# Fitting a minibinder to a STAS/SEC14 domain

Leucine and phenylalanine side chains on a protein surface invite hydrophobic partners, but nearby charges and backbone groups are costly to pull away from water. The site considered here, on a STAS/SEC14 domain-containing protein from Marinifilaceae, asks a 71-residue minibinder to handle both kinds of chemistry.

Target sequence: MIKTKFNHQTGILEAQYIGNITLKDILDYIDATKDNTTYPRNLRILTDASQANMLLGHNDIETIVNANNESLKNYNYIVDALIVDKPVETALSLFFKLLSENNKYKAKVFSTPEGAEYWLTNLDMKSFA

Starting binder: SIKAMVENLIATLKAKAKSKKAKKFTKKVTEAYEKSETGEDDEPIDYTLLSESEERLEALAGFLIAFVESN

Folding the sequences together gives this model.
């Protein structure tokens, strides 16, 4: 299950991946973000996947990347801080980062929520390209 | 060491990349590693996440090699 909460005090979308996560779960979450018209068009996401088990098959990461690119058509840019702990999920997140980054999307992988939160609140906006 | 393992992975990707897509991806991985080494930008690949577990690097290597070989 993927839970979302938009934090109006920080302007950060907080996503939490809980339990066993399927490709469908991720694609539905991306589609909901794509269709959301009230989020800032310069969106910062704090994604906590530290407790999740990713039930992903071969080539699912590229499917997720393609869906993410469709969502980016509705945004100026998205910045995503990904919190992971488990070895395979960490490797999947780094692979996703490598395939997904472009001039409208940046991802960074963290092992702690404190590092992720600090990075999101202290981003140098000039480093976006 | 983790650094040596990453450098070997990059050499492997370069040797296996045949298509334009695979070569472009391999260049992207190489540039991300080089930026991490110079401290110019710590965003492309955070190698510090790999320092505690060779298991993470081996899993990543498997995904990257499979991607390069399939393209």
């Amino acid at each position: 299950m993927i839970k979302t909460k938009f934090n109006h005090q920080t302007g950060i979308l907080e996503a939490q991946y809980i339990g066993n996560i399927t490709l469908k779960d991720i694609l539905d979450y991306i589609d909901a973000t794509k269709d959301n018209t009230t989020y800032p068009r310069n969106l910062r996401i704090l994604t906590d996947a530290s407790q999740a088990n990713m039930l992903l098959g071969h080539n699912d990461i590229e499917t997720i990347v393609n869906a993410n690119n469709e969502s980016l058509k509705n945004y100026n840019y998205i910045v995503d801080a990904l919190i992971v702990d488990k070895p395979v999920e960490t490797a999947l997140s780094l692979f996703f980062k490598l395939l997904s980054e472009n001039n409208k999307y940046k991802a960074k992988v963290f092992s702690t929520p404190e590092g992720a939160e600090y990075w999101l609140t202290n981003l140098d906006m000039k480093s976006f390209a | 060491s983790i650094k040596a393992m990453v450098e070997n992975l990059i050499a492997t990707l370069k040797a296996k990349a045949k298509s334009k897509k695979a070569k472009k991806f391999t260049k992207k991985v190489t540039e991300a590693y080089e930026k991490s080494e110079t401290g110019e930008d710590d965003e492309p690949i955070d190698y510090t996440l790999l320092s505690e577990s060779e298991e993470r690097l081996e899993a990543l290597a498997g995904f990257l090699i499979a991607f390069v070989e399939s393209n």

All structures and binding effects here are computed predictions, not experimental results. Each candidate is compared with the parent sequence, the best design so far. Spelled-out residues and bare position numbers belong to the binder, while three-letter names such as Phe95 belong to the target.

## 1. Positions 28 and 49

Problem: Lysine 28 hydrogen-bonds to the backbone of Leu98 and Glu101, and leucine 49 touches Val109. What follows from changing lysine 28 to arginine and leucine 49 to tryptophan?

Solution: Predicted affinity is about the same, so the parent sequence stays. Arginine, also a positively charged donor, keeps the hydrogen bonds, while tryptophan trades Val109 for Leu98.

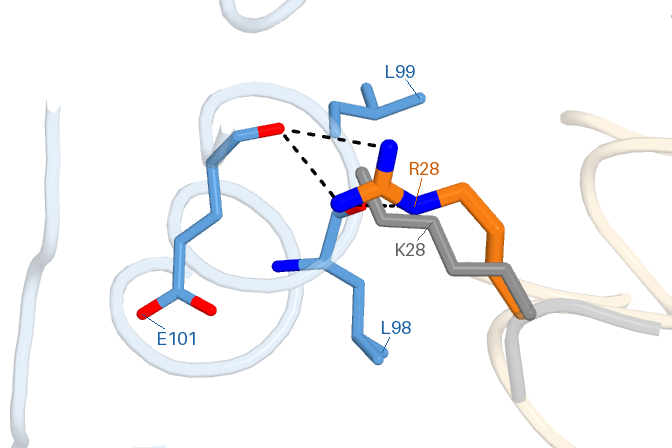
Lysine 28 (old, gray) to arginine (new, orange), with the target's Leu98, Leu99 and Glu101 in blue. Here and below, any dashes link polar atoms that lie close in one sampled model; the discussion ignores those that don't recur across predictions.

## 2. Positions 29, 43 and 56

Problem: Valine 29 touches Leu98, glutamate 43's partners include Lys108 and Trp119, and arginine 56 hydrogen-bonds to the Asp85 backbone. What about valine 29 to tryptophan, glutamate 43 to phenylalanine and arginine 56 to tryptophan?

Solution: The combination is computed to be unfavorable. The binder cannot be placed reliably, so crowding and lost polar bonds are only possible explanations.

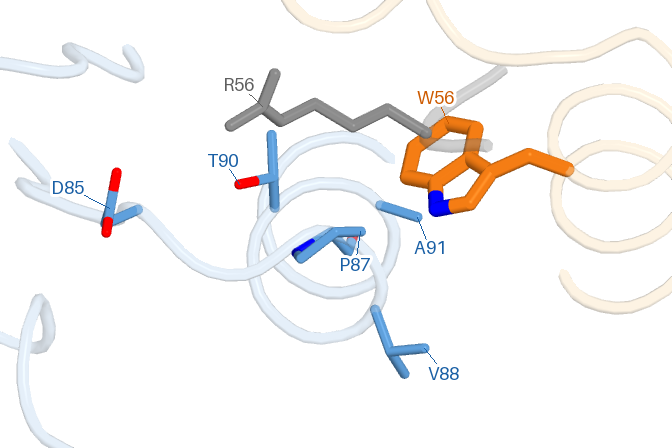
Arginine 56 to tryptophan, overlaid on the parent's pose near Asp85, Pro87 and Thr90.

## 3. Positions 25, 45 and 46

Problem: In helix 2, phenylalanine 25 meets Phe95, Leu98 and Leu99. In the loop, isoleucine 45 touches Leu98 and aspartate 46 grazes Lys108 and Val109. How do phenylalanine 25 to leucine, isoleucine 45 to glycine and aspartate 46 to serine fare?

Solution: The modelled interface improves greatly, and this becomes the parent sequence. The binder shifts: glycine 45 hydrogen-bonds backbone to backbone with Ser111, serine 46 meets Phe110, and tyrosine 47 reaches Val84. Leucine 25 retains Leu98 and Leu99. Glycine's flexibility may let the loop settle along the target strand, though this candidate cannot apportion credit.

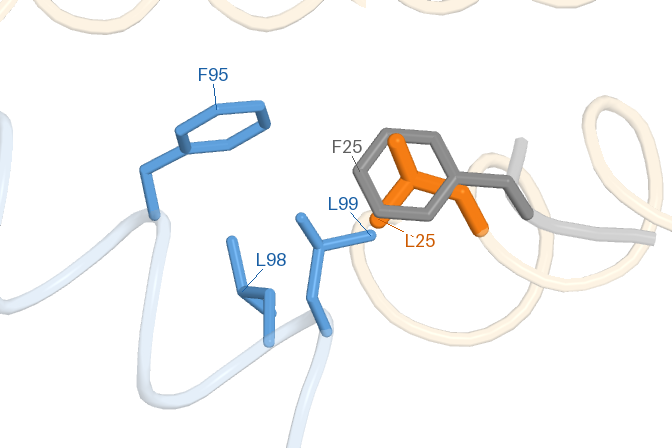
Phenylalanine 25 to leucine, beside Phe95, Leu98 and Leu99.

## 4. Position 67

Problem: Phenylalanine 67, in helix 3, rests against Phe95 and Leu99. What does phenylalanine 67 to leucine do?

Solution: It is expected to reduce affinity. Leucine keeps those partners and adds Glu62, but positions 25 and 28 lose their packing against Leu98. The broad aromatic ring probably covers this hydrophobic patch better.

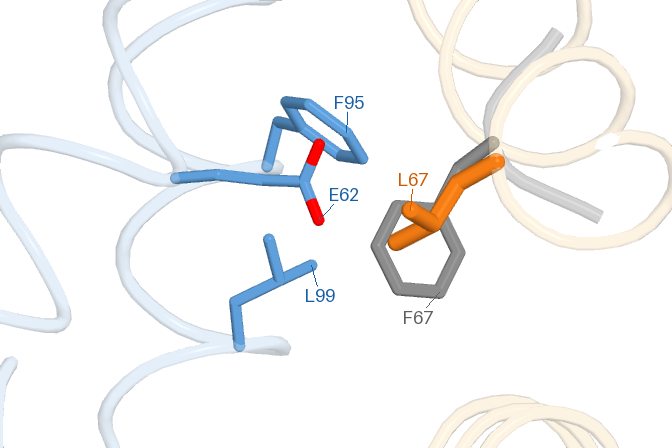
Phenylalanine 67 to leucine, with Glu62, Phe95 and Leu99.

## 5. Positions 55 and 63

Problem: Along helix 3, glutamate 55 touches Pro87, and phenylalanine 63 sits among His58, Ala91, Leu92 and Phe95. What happens with glutamate 55 to lysine and phenylalanine 63 to isoleucine?

Solution: The modelled interface deteriorates. Both positions keep their partners, but leucine 25 loses Leu98 and Leu99. Either the charge reversal or isoleucine's branched shape could be responsible.

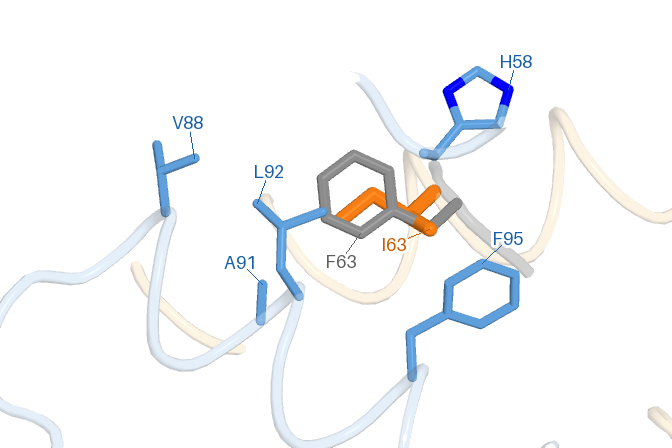
Phenylalanine 63 to isoleucine, among His58, Ala91, Leu92 and Phe95.

## 6. Positions 56 and 64

Problem: Arginine 56 reaches the Asp85 backbone past Pro87 and Thr90, while leucine 64 touches Phe95. What comes of arginine 56 to serine and leucine 64 to threonine?

Solution: The pair is computed to be favorable and is carried forward. Serine hydrogen-bonds to the Pro87 backbone and threonine keeps Phe95, although helix 2 loses contacts with Leu98. A short donor may cost less to immobilize than arginine, but neither change is tested alone.

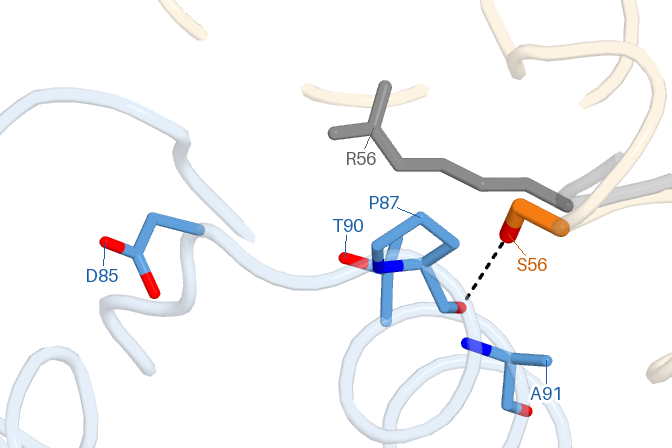
Arginine 56 to serine, near Asp85, Pro87 and Thr90.

## 7. Positions 45, 47 and 67

Problem: Glycine 45 bonds to Ser111, tyrosine 47 bonds to the Val84 and Val109 backbones, and phenylalanine 67 covers Phe95 and Leu99. What about glycine 45 to isoleucine, tyrosine 47 to phenylalanine and phenylalanine 67 to leucine?

Solution: This candidate is expected to reduce affinity sharply, and no trustworthy bound arrangement emerges. Leucine 67 is already unfavorable alone, and a bulkier position 45 and the missing hydroxyl may also unsettle the loop.

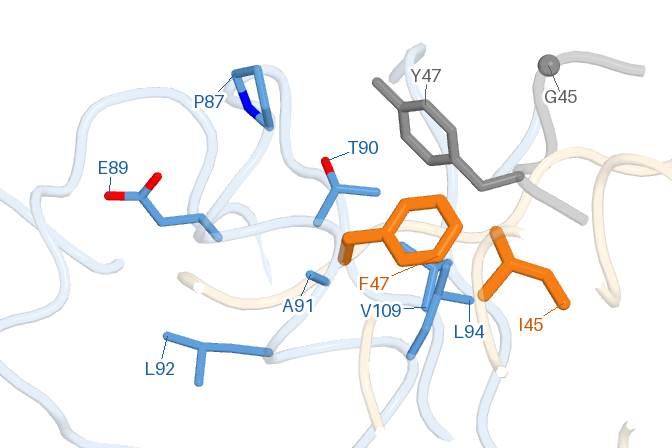
Tyrosine 47 to phenylalanine and glycine 45 to isoleucine, overlaid on the parent's pose with Thr90, Leu94 and Val109.

## 8. Positions 60 and 67

Problem: Leucine 60 lies against Leu94 and Phe95, and phenylalanine 67 against Phe95 and Leu99. How does leucine 60 to arginine combine with phenylalanine 67 to leucine?

Solution: The result is computed to be strongly unfavorable, with the binder's placement uncertain. Beyond losing the ring, this candidate probably pays for bringing a charge onto hydrophobic surface.

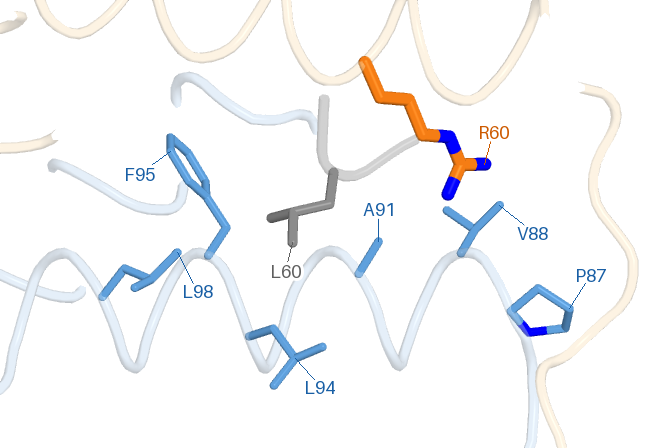
Leucine 60 to arginine, overlaid on the parent's pose near Ala91, Leu94 and Phe95.

## 9. Positions 43, 47 and 60

Problem: Glutamate 43 touches Lys108 and Trp119, tyrosine 47 spans a patch including Val84, Thr90 and Phe110, and leucine 60 meets Leu94 and Phe95. What follows from glutamate 43 to aspartate, tyrosine 47 to threonine and leucine 60 to isoleucine?

Solution: The computed effect is neutral, and the parent sequence stands. Threonine retains only Val109, including the backbone bond. Aspartate's salt bridge to Lys108 and isoleucine's added Ala91 contact may offset the lost ring.

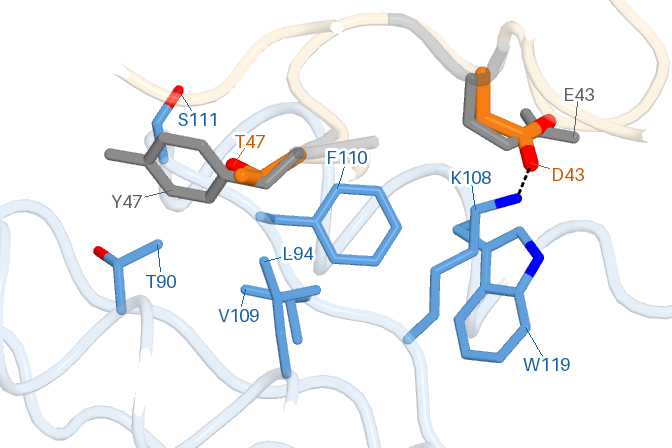
Tyrosine 47 to threonine and glutamate 43 to aspartate, with Lys108, Val109 and Trp119.

## 10. Position 46

Problem: Serine 46 rests against Phe110. What is the effect of changing serine 46 to aspartate, its starting identity?

Solution: The modelled interface deteriorates. Aspartate keeps Phe110 and forms a salt bridge with Lys108, but the backbone of aspartate 41 loses its bond to that lysine. The new ion pair may not repay that loss and the cost of dehydrating a carboxylate.

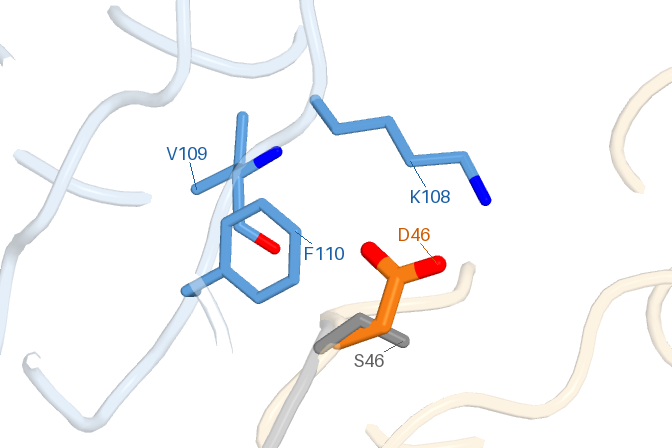
Serine 46 to aspartate, beside Lys108, Val109 and Phe110.

## 11. Position 21

Problem: Lysine 21, in helix 2, forms a salt bridge with Glu62. How does lysine 21 to asparagine fare?

Solution: Expected affinity hardly moves, and lysine stays. Asparagine makes no lasting target contact, suggesting that the bridge contributes little, as is common where water competes for charges.

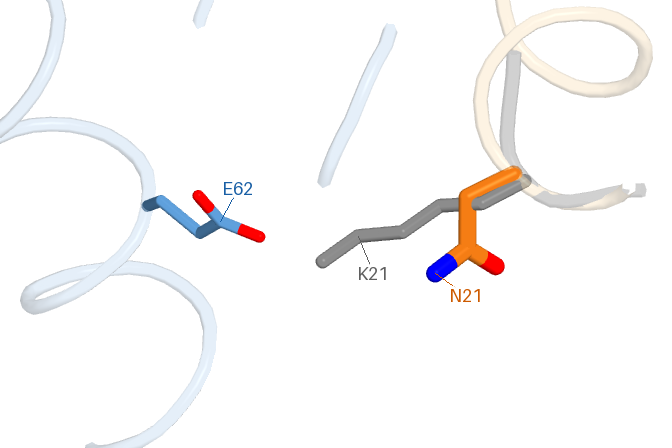
Lysine 21 to asparagine, with Glu62.

## 12. Position 52

Problem: Glutamate 52, in the loop, lies against Leu94. What does glutamate 52 to leucine bring?

Solution: The change is expected to enhance affinity and joins the parent sequence. The partner is still Leu94, so the likely gain is chemical: a hydrocarbon suits that nonpolar neighbor better than a carboxylate does.

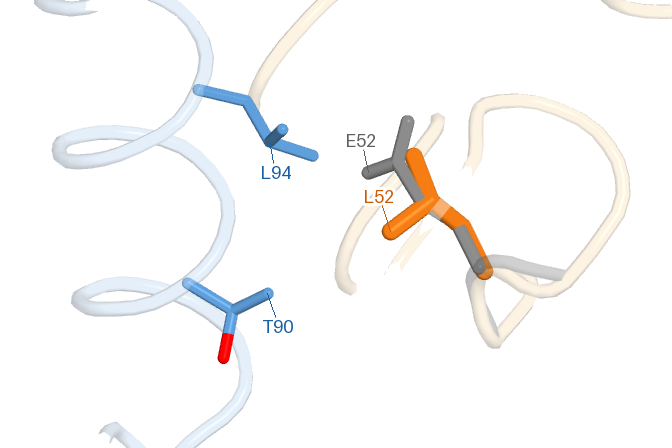
Glutamate 52 to leucine, near Thr90 and Leu94.

## 13. Position 59

Problem: Alanine 59, in helix 3, only brushes Ala91. What happens with alanine 59 to phenylalanine?

Solution: The modelled interface holds level, so alanine remains. The ring reaches Pro87 and Val88 while serine 56 loses its packing against Pro87, perhaps an even exchange.

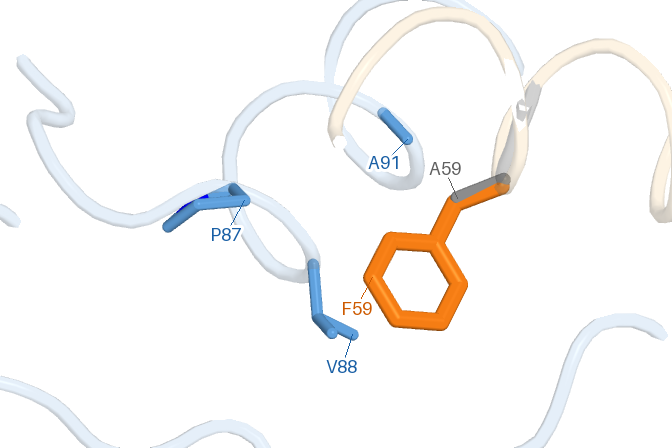
Alanine 59 to phenylalanine, beside Pro87, Val88 and Ala91.

## 14. Positions 43 and 63

Problem: Glutamate 43 contacts Lys108 and Trp119, and phenylalanine 63 contacts His58, Ala91, Leu92 and Phe95. What about glutamate 43 to isoleucine with phenylalanine 63 to leucine?

Solution: The pair is computed to be neutral and is not kept. All those contacts persist, suggesting that position 63 can manage without an aromatic ring.

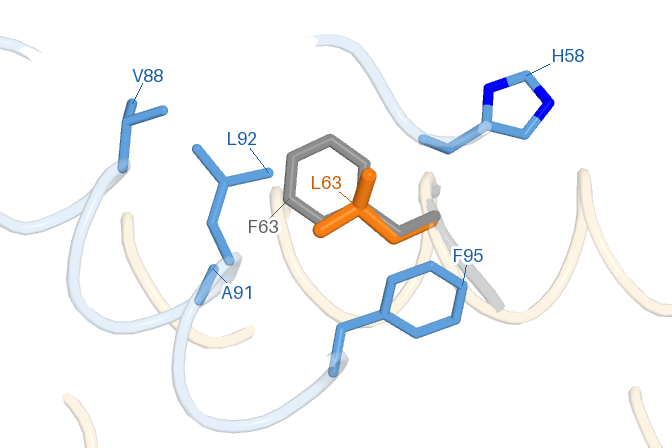
Phenylalanine 63 to leucine, among His58, Ala91, Leu92 and Phe95.

## 15. Position 56

Problem: Serine 56 hydrogen-bonds to the Pro87 backbone. What does the extra methyl group of serine 56 to threonine do?

Solution: Predicted affinity is similar, and serine stays. Threonine touches Thr90 and Ala91 instead, while leucine 25 regains Leu98. This packing may compensate for the lost bond.

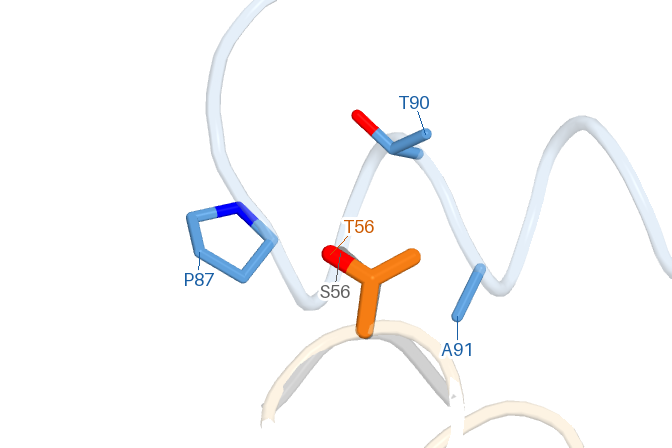
Serine 56 to threonine, with Pro87, Thr90 and Ala91.

## 16. Positions 47 and 52

Problem: Tyrosine 47 hydrogen-bonds to the Val84 backbone, and leucine 52 touches Leu94. How do tyrosine 47 to phenylalanine and leucine 52 to glutamate fare?

Solution: Together they are expected to reduce affinity. Both positions keep their packing partners, but the bond to Val84 disappears. Undoing candidate 12 could explain the decline by itself, leaving the hydroxyl's value uncertain.

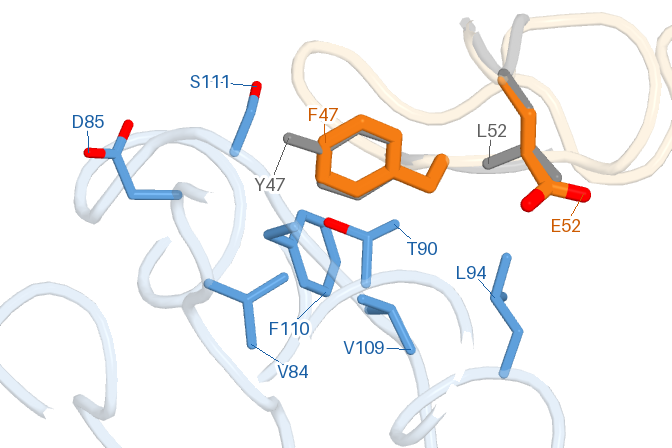
Tyrosine 47 to phenylalanine and leucine 52 to glutamate, with Val84, Leu94 and Val109.

## 17. Positions 43, 44 and 59

Problem: Glutamate 43 meets Lys108 and Trp119, proline 44 skims Phe110 and Gly115, and alanine 59 grazes Ala91. What comes of glutamate 43 to tryptophan, proline 44 to asparagine and alanine 59 to isoleucine?

Solution: The modelled interface is about as good as before, and the parent sequence stands. Tryptophan adds Tyr118 and Asn122, asparagine stays peripheral, and isoleucine meets Pro87, Val88 and Ala91. Serine 56 loses its hold on Pro87, possibly cancelling any gain.

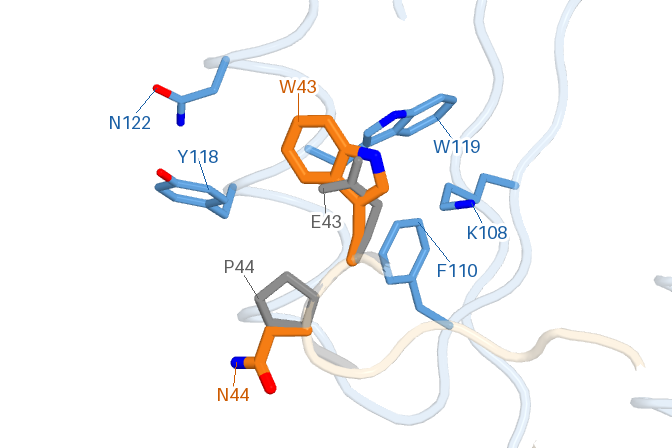
Glutamate 43 to tryptophan and proline 44 to asparagine, near Lys108, Tyr118, Trp119 and Asn122.

## 18. Positions 43 and 64

Problem: Glutamate 43 lies against Lys108 and Trp119, and threonine 64 against Phe95. What follows from glutamate 43 to aspartate and threonine 64 to serine?

Solution: Computed affinity is essentially unchanged, so neither is adopted. Aspartate adds a salt bridge to Lys108, while serine scarcely reaches Phe95. These effects may be small or may cancel.

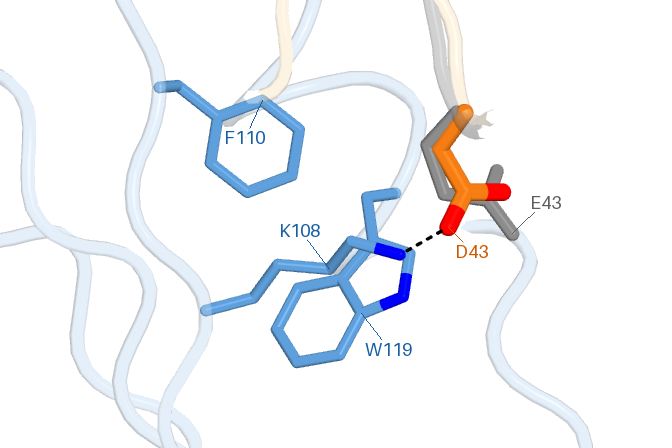
Glutamate 43 to aspartate, beside Lys108, Phe110 and Trp119.

## What this target wants

Candidate 12 is the best design overall, computed to be far more favorable than the start. It carries leucine 25, glycine 45, serine 46, leucine 52, serine 56 and threonine 64.

Final binder: SIKAMVENLIATLKAKAKSKKAKKLTKKVTEAYEKSETGEDDEPGSYTLLSLSEESLEALAGFTIAFVESN

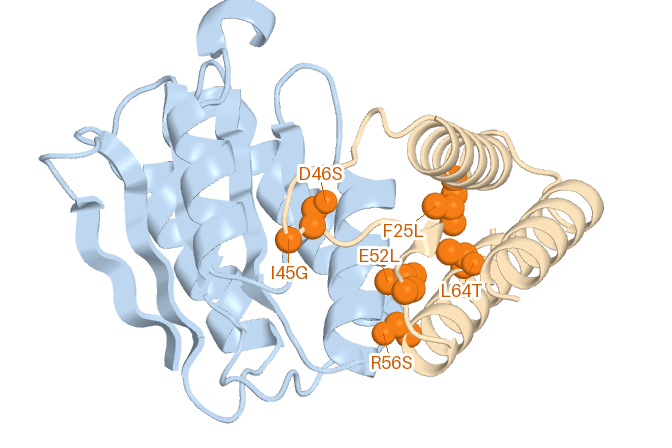
The final complex, with the target in pale blue, the binder in pale orange and side chains that differ from the start as orange spheres.

The predictions favor hydrophobic cover for the target helix bearing Leu94, Phe95 and Leu99: leucines at 25, 52 and 60, phenylalanine or possibly leucine at 63, and phenylalanine at 67. Small polar residues suit 56 and 64, at least in combination.

They also favor a loop whose backbone hydrogen-bonds to Val109 and Ser111, with glycine at 45, uncharged serine at 46 and tyrosine spreading across the surface at 47, although threonine there is tolerated alongside other changes. Positions 21, 43 and 59 appear more permissive, and extra contacts at 43 and 59 bring no clear predicted gain.

The modelled results argue against aspartate at 46, glutamate at 52, leucine at 67 and probably arginine at 60. On this surface, they reward matching nonpolar groups and satisfying the backbone more than adding salt bridges.